Reshaping a minibinder against a Flavobacterium porin family protein

A site built from β-strands and charged loops poses a mixed chemical problem. A binder has to cover greasy side chains and pair with exposed backbone, while giving a suitable partner to any charge it buries. Here a 67-residue minibinder, made of a short strand, a loop and two helices, faced such a site on a porin family protein from Flavobacterium.

Target sequence: MKKMLVMLTLLGFVYISQAQEVKWGIKAGYSVSNFKGDYDQIDYVSGFHAGGLVKMGLNEKWGLQAELLYAMEGGRYDLAISEPPFSAKIAEKVTLGYLNLPLLAQYKVAGGLTIEAGPQIGFLLSGKTEYNSEVTIGEEIITGSGELDIKDRLKTLSYGVNLGLGYEFKNNLFLQARYHIGLANISKDNTSSSEEEEPLGLNPDQLKNQGFQFSLGYRF

Starting binder sequence: QKKYYEVDLKQLPPPHHHGFFFDPTVAMLERRIEELEKDGGDEELKELYKEFLKLFLRIVRERRRRR

The predicted pose of the binder on its target:
């Protein structure tokens, strides 16, 4: 049994490596993302992504593209309170740096137009929050601002699926528009079981990455 | 007329009992309450801060999605 499975796997690998066309490339672009989960009203933030790729043409219609991207993702949350003698304005902007590994099946619909879908794994490299708070309490105004490193509050692993469109020009340039649907909860609240963190029986926070990417690329 | 109090939030430990967002604001308020308790004197202001913290935490819980 095991020898047969290994042999079939090796034969499959050899067959795939005989694909007629393999191209390397680079891409970069604009990202706009937020989080889905337990919080409503999380606004989108702008970011970028850049990296390399390899595409293997499987036949005249199908291709398989693997990418390695650095991507900035995040979300923004604003809150205003006006209840005399209190008032508050609070803004938090989360910025996350990921190393993403998408794998896309790509289909040539017509001419240069393609559609794509496939899984993605991401690895968190950095996380910070920029916040500004101004709270009025009676005759005192208390303010706080700054940046905090929040990487320790987040899981390293993220994963999900991508759906997208692309256009391939005859000069090896291409454009892509891609939607990422995160499936993994990236908050450690689920994996950090402290009774003090959940004293009222509230569920841990759920946060999943989500966003759009618009890319320009080139395959050599 | 109004007194300004500025907090450097890098110096505060994050509390983990309030959710992913809002922890810096809670830490700021808790620090100020602790300082008013230690210094003494302005009991009315301290009680206002405690009232606001309760209000804020209730709003935070209402802003979290109930599922």
């Amino acid at each position: 049994m095991k020898k047969m499975l290994v042999m079939l796997t090796l034969l499959g690998f050899v067959y795939i490596s005989q694909a007629q066309e393999v191209k390397w490339g680079i891409k970069a672009g604009y990202s706009v993302s937020n989080f889905k989960g337990d919080y409503d009203q999380i606004d989108y933030v702008s970011g970028f992504h850049a990296g390399g790729l390899v595409k293997m043409g499987l036949n005249e219609k199908w291709g398989l593209q693997a990418e390695l991207l650095y991507a900035m993702e995040g979300g923004r949350y604003d809150l205003a309170i006006s209840e005399p003698p209190f008032s508050a304005k609070i803004a938090e902007k989360v910025t996350l740096g990921y190393l993403n590994l998408p794998l896309l099946a790509q289909y040539k619909v017509a001419g240069g137009l393609t559609i794509e879908a496939g899984p993605q794994i991401g690895f968190l490299l950095s996380g910070k929050t920029e916040y500004n708070s101004e709270v009025t309490i009676g005759e005192e105004i208390i303010t706080g601002s700054g940046e905090l490193d929040i990487k320790d509050r987040l899981k390293t692993l993220s994963y999900g699926v991508n759906l997208g469109l692309g256009y391939e020009f005859k000069n090896n340039l291409f454009l892509q528009a891609r939607y990422h649907i995160g499936l993994a909860n990236i908050s450690k609240d689920n994996t950090s079981s402290s009774e003090e963190e959940e004293p009222l029986g509230l569920n841990p926070d759920q946060l999943k990455n989500q966003g759009f990417q618009f890319s320009l690329g080139y395959r050599f | 007329q109004k007194k300004y109090y500025e907090v450097d939030l890098k110096q505060l430990p994050p509390p983990h009992h309030h959710g992913f967002f809002f922890d810096p604001t809670v830490a700021m308020l808790e620090r100020r309450i602790e300082e008013l308790e230690k210094d003494g004197g302005d009991e009315e202001l301290k009680e206002l801060y405690k009232e606001f913290l309760k209000l804020f935490l209730r709003i935070v819980r209402e802003r979290r999605r109930r599922r």

Every structure and binding outcome described here was computed, not measured. Each mutant was made from the working design, the best so far, and compared with it. Mutated positions always belong to the binder, and the residues they touch belong to the target.

Mutant 1. K to R at position 3 was combined with G to Y at position 19. K3 had paired its backbone with target E139 and I141, and the G19 backbone had hydrogen-bonded to target R153. The modelled interface improved, and this became the working design. Both backbone interactions survived, while Y19 added contact with target L202. Covering that leucine is a plausible source of the gain, though neither mutation was tested alone.

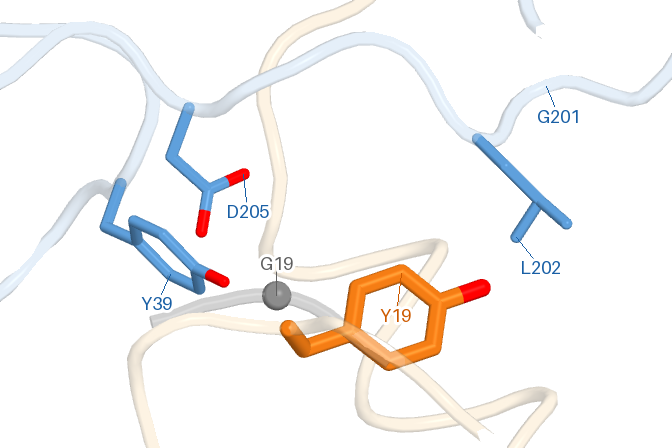
G to Y at position 19 near target Y39, L202 and D205, with the old side chain gray, the new one orange and target residues blue. In every panel, a dashed line is a polar contact in that particular model; the discussion ignores those that don't recur across predictions.

Mutant 2. The mutations were F to M at position 20, T to Y at 25 and Y to E at 49. F20 had rested against target Y39, I150, L154 and L207, T25 against I90 and S133, and Y49 against I137, I142 and E140, to which it hydrogen-bonded. The mutant ranked far lower. M20 and Y25 found new neighbors, but E49 set a negative charge beside target E140, suggesting repulsion where a hydrogen bond had been.

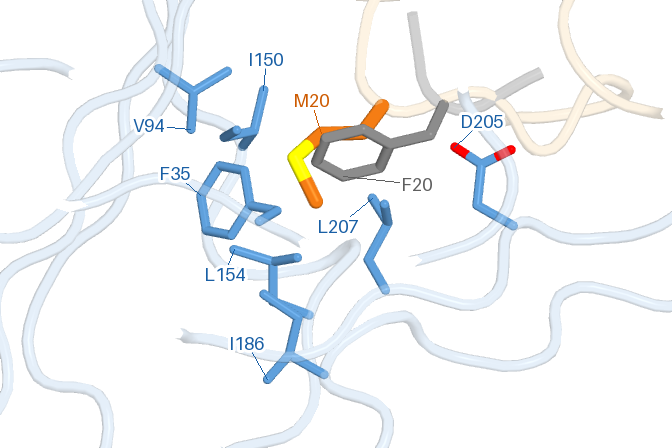
F to M at position 20, with target F35, V94, L154 and L207.

Mutant 3. F to I at position 21 came with L to S at 48. F21 had nestled among target F35, Y39, I42, Y77, E92 and V94, and L48 had leaned on F86. The pair was predicted to be harmless, but brought no gain. I21 kept only Y39 and Y77, and S48 made little contact. New backbone bonds to target S145 may have offset these losses.

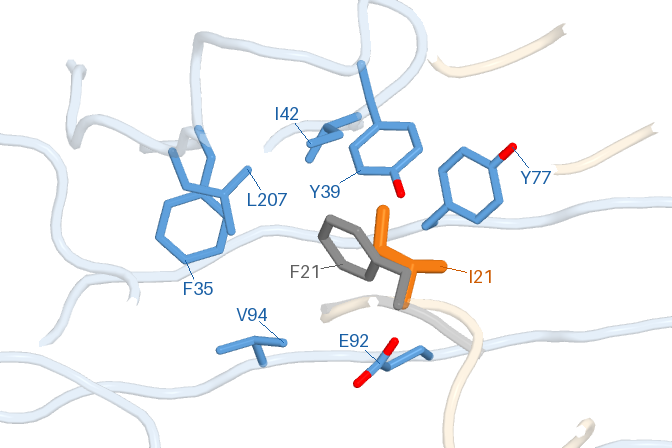
F to I at position 21, with target F35, Y39, I42 and Y77.

Mutant 4. R to L at position 32 accompanied E to I at 51. R32 had formed a salt bridge with target E140 and touched I142, while E51 lay against F86. The modelled interface deteriorated sharply. The new side chains still reached I142 and F86, but leucine cannot pair with a carboxylate, making the lost salt bridge the likelier cause.

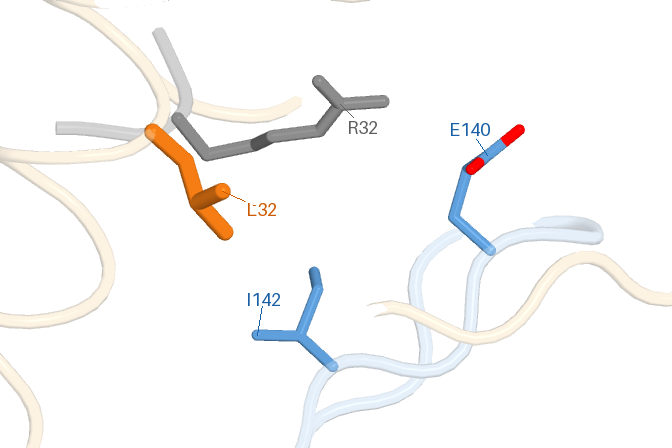
R to L at position 32, with target E140 and I142.

Mutant 5. This mutant carried E to R at position 6 and M to I at 28. E6 had only grazed target T143, whereas M28 contacted S133, I142 and T143. It scored level with the working design. R6 remained peripheral, and I28 lay on target Y131 and I142, apparently an adequate exchange of nonpolar contacts.

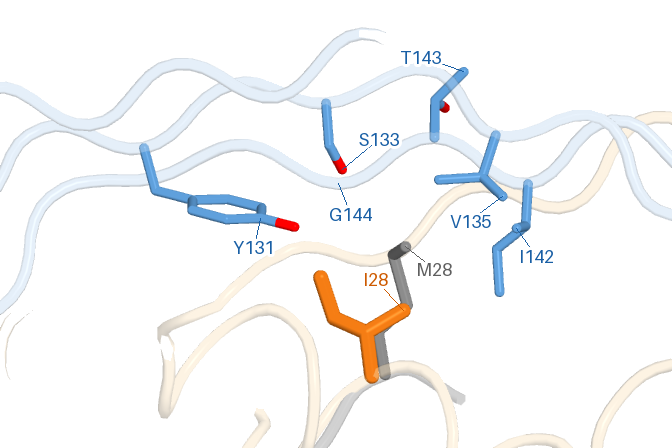
M to I at position 28, with target Y131, S133, I142 and T143.

Mutant 6. T to Q at position 25 was paired with R to H at 64. T25 had touched target I90 and hydrogen-bonded to S133. R64 had lain along D38 and Y39, bonding to the N203 backbone and forming a salt bridge with D205. The mutant was inferior by the score. Q25 preserved the threonine's contacts, but H64 kept only Y39. Histidine, shorter and mostly uncharged, probably suited this acidic patch poorly.

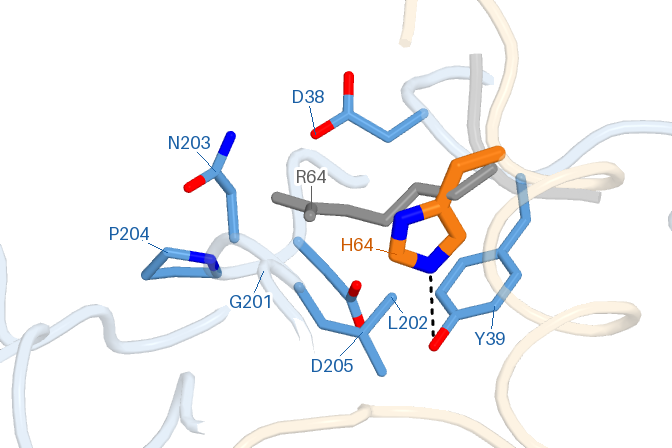
R to H at position 64, with target D38, Y39, N203 and D205.

Mutant 7. K to L at position 2 was tried with E to R at 51. K2 had touched target T136, E139 and I141 and bonded to the G138 backbone; E51 had rested on F86. The ranking was essentially unchanged. L2 retained only E139, and R51 still met F86, suggesting that the lysine's extra contacts mattered little.

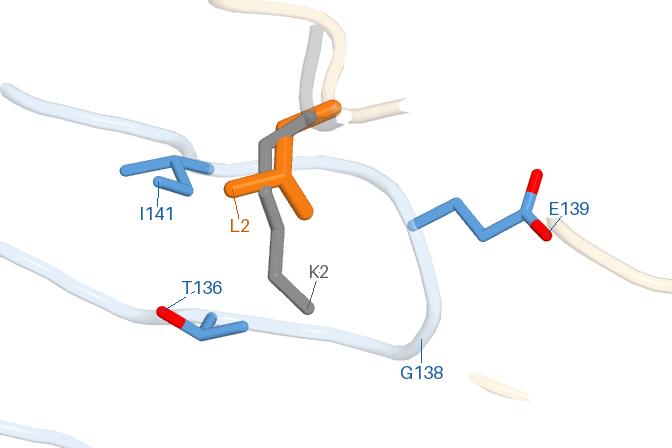
K to L at position 2, with target T136, G138, E139 and I141.

Mutant 8. The mutations were L to F at position 29, L to H at 55 and R to I at 63. L29 had brushed target I137, L55 had touched E83, and R63 had hydrogen-bonded to Q41 and the D40 backbone. Together they were predicted to be harmful. F29 reached target V135 and I142, H55 bonded to E83, and I63 met Y39 and Y77. The Q41 bond vanished, however, as did binder T25's hold on I90 and S133, and these losses may have outweighed the additions.

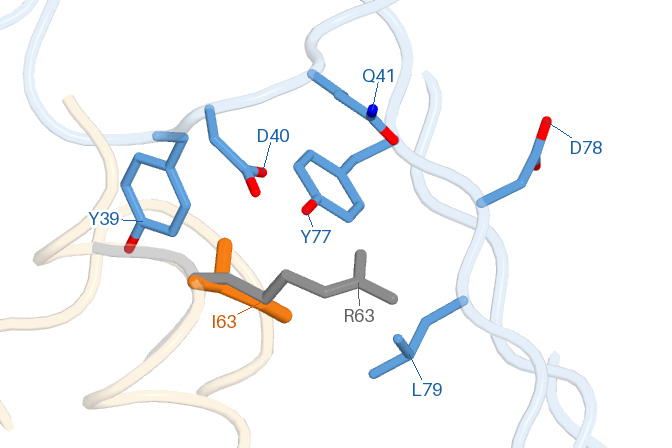
R to I at position 63, with target Y39, D40, Q41 and Y77.

Mutant 9. F to R at position 21 joined T to L at 25 and R to F at 63. F21 had occupied the pocket around target Y39 and Y77, T25 had bonded to S133, and R63 to D40 and Q41. The mutant scored far below the working design. R21 still touched both tyrosines, L25 met I90, and F63 met Y39, but those earlier hydrogen bonds were gone. Since isoleucine had been tolerated at 21, placing a charge in this largely nonpolar pocket may have added to the cost.

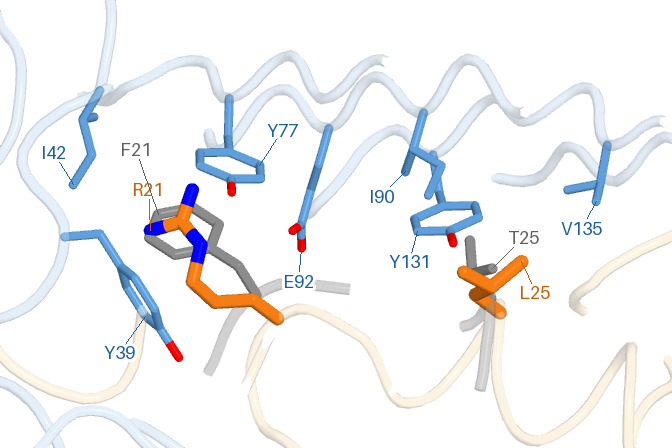
F to R at position 21 and T to L at 25, with target Y39, Y77, I90 and Y131.

Mutant 10. This mutant combined E to D at position 6, Y to K at 19 and F to Y at 20. E6 had skimmed target T143, Y19 had engaged R153 and L202, and F20 had sat near L154 and L207. It ranked lower. D6 and Y20 gained hydrogen bonds to target T143 and S187, but K19 traded its partners for N203, and binder D23 lost its salt bridge to R153. Disruption around the binder's loop was a plausible cause.

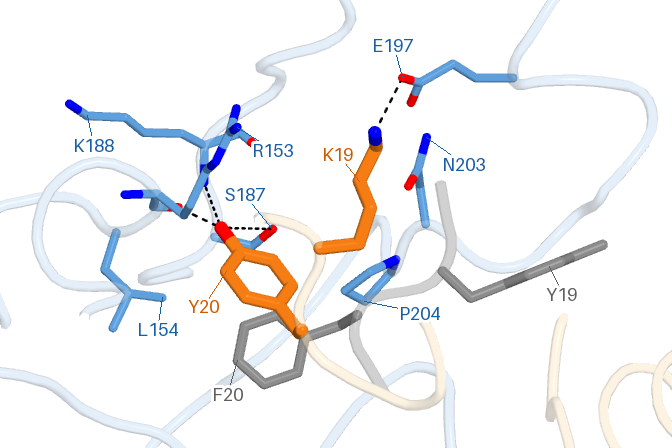
F to Y at position 20 and Y to K at 19, with target R153, L154, S187 and N203.

Mutant 11. E to Q at position 6 came with I to L at 59. E6 had hardly reached target T143, and I59 had covered L79 and I81. The modelled interface held steady. Q6 stayed marginal and L59 kept I81, so a similar aliphatic side chain seemed sufficient.

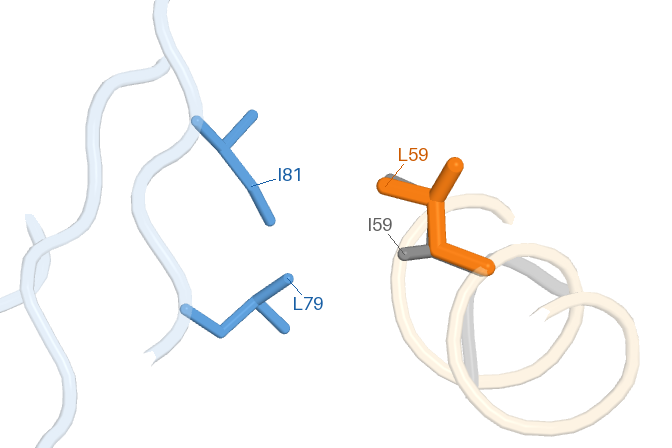
I to L at position 59, with target L79 and I81.

Mutant 12. The mutations were Y to R at position 5, K to S at 10 and Y to H at 19. Y5 had lain over target E140 and I142 while pairing with the I141 and T143 backbone. K10 had grazed E147 and L148, and Y19 had engaged R153 and L202. The mutant scored below the working design. The replacements kept essentially the same partners, so the contacts offered no clear explanation.

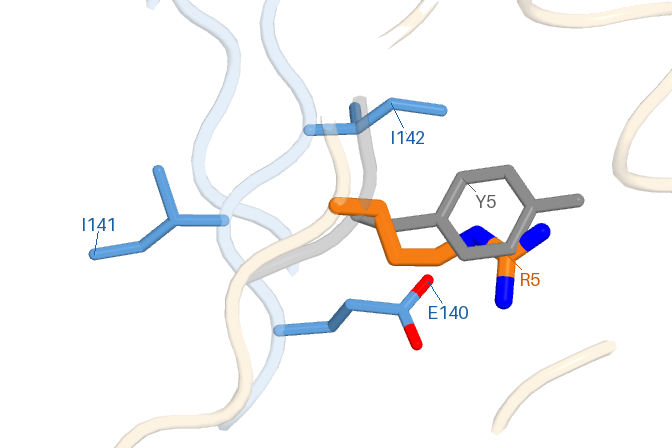
Y to R at position 5, with target E140, I141 and I142.

Mutant 13. R to I at position 3 was joined by K to R at 10 and D to E at 23. R3 had paired with the backbone of target E139 and I141, K10 had been peripheral, and D23 had formed a salt bridge with R153. The set was predicted to be harmless. Strand pairing and salt bridge both persisted, probably because the first relies on backbone and either acid can supply the second.

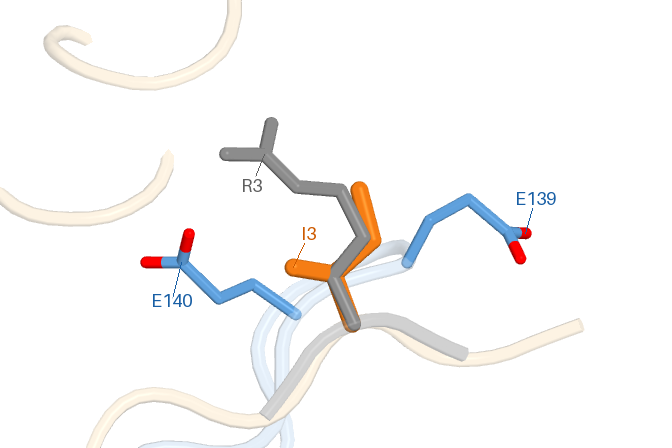
R to I at position 3, with target E139 and E140.

Mutant 14. This mutant carried Q to F at position 1, L to A at 9 and Y to E at 49. Q1 had brushed target E139, L9 had touched Y131, and Y49 had engaged I137, E140 and I142. It was far inferior by the score. F1 and A9 kept their neighbors, while E49 again faced target E140. The parallel with mutant 2 strengthened the case for charge repulsion.

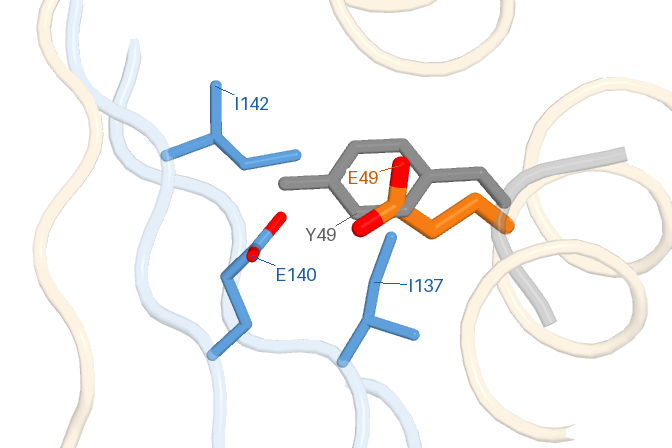
Y to E at position 49, with target I137, E140 and I142.

Mutant 15. L to V at position 9 was combined with F to I at 20 and E to R at 51. L9 had touched target Y131, F20 had contacted Y39, I150, L154 and L207, and E51 had met F86. The mutant ranked higher and became the working design. V9 settled against target Y131, G144 to G146 and L148, pairing with the S145 backbone. I20 fitted among L154, S187, D205 and L207, and R51 stayed on F86. Valine's preference for strands and a better-seated loop may both have helped, but no mutation was isolated.

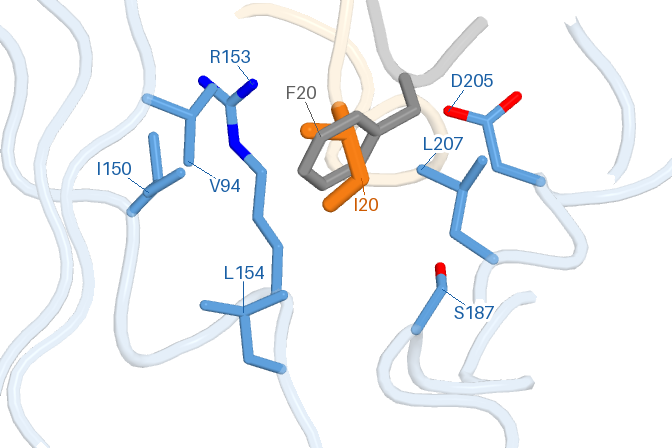
F to I at position 20, with target L154, S187, D205 and L207.

Mutant 16. V to I at position 26 accompanied D to E at 39. V26 had touched target L200, and binder D39 had no stable partner. The score hardly moved. I26 still met L200 and E39 stayed unengaged, as expected for such conservative mutations.

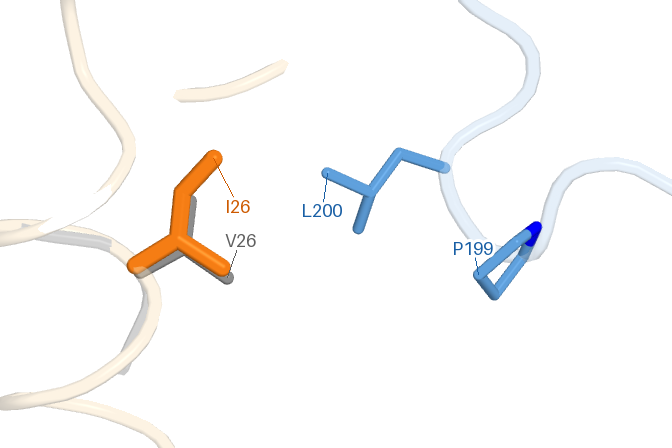
V to I at position 26, with target P199 and L200.

Mutant 17. R to V at position 32 was paired with L to I at 45. R32 had formed its salt bridge with target E140 and touched I142, and L45 had also flanked E140. The pair was predicted to be very harmful. Both replacements made only glancing contact. As in mutant 4, leaving E140 without its positive partner was the likely cause.

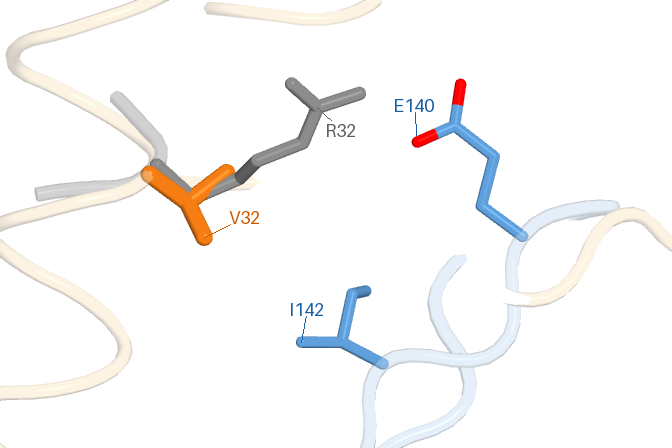
R to V at position 32, with target E140 and I142.

The best design overall was mutant 15, which ranked above the start and had a confidently predicted interface. It carried K to R at position 3, L to V at 9, G to Y at 19, F to I at 20 and E to R at 51.

Final binder sequence: QKRYYEVDVKQLPPPHHHYIFFDPTVAMLERRIEELEKDGGDEELKELYKRFLKLFLRIVRERRRRR

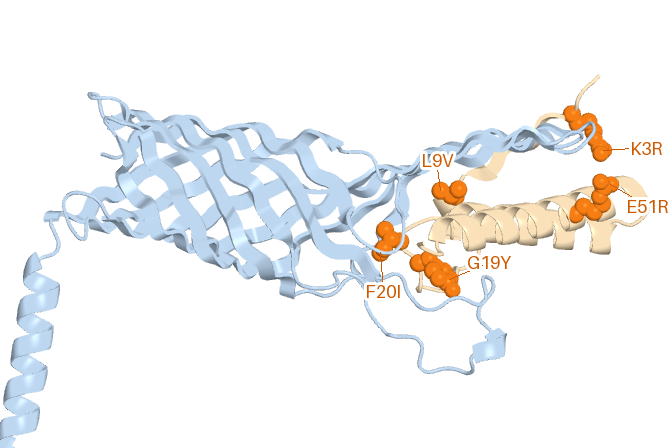
The final complex, with the target pale blue, the binder pale orange and side chains that differ from the start as orange spheres.

Although the mutations always came in groups, the predictions most consistently favored looking after target E140, with arginine at binder position 32 and tyrosine at 49. They also favored a strand from positions 3 to 9, ending in valine and paired with target E139 to S145. In the binder's loop, the preferred set was tyrosine at 19 against target L202, isoleucine at 20 near L154 and L207, and a nonpolar residue at 21 beside Y39 and Y77.

Elsewhere, the favored models kept an acid at binder position 23 for target R153, arginine at 64 for D38 and D205, and hydrophobic residues at 52, 56 and 59 over the L79, I81 and F86 patch. The predictions argued against an acid at 49 or an aliphatic residue at 32 and, less firmly, against a charge at 21 or replacing T25, R63 or R64.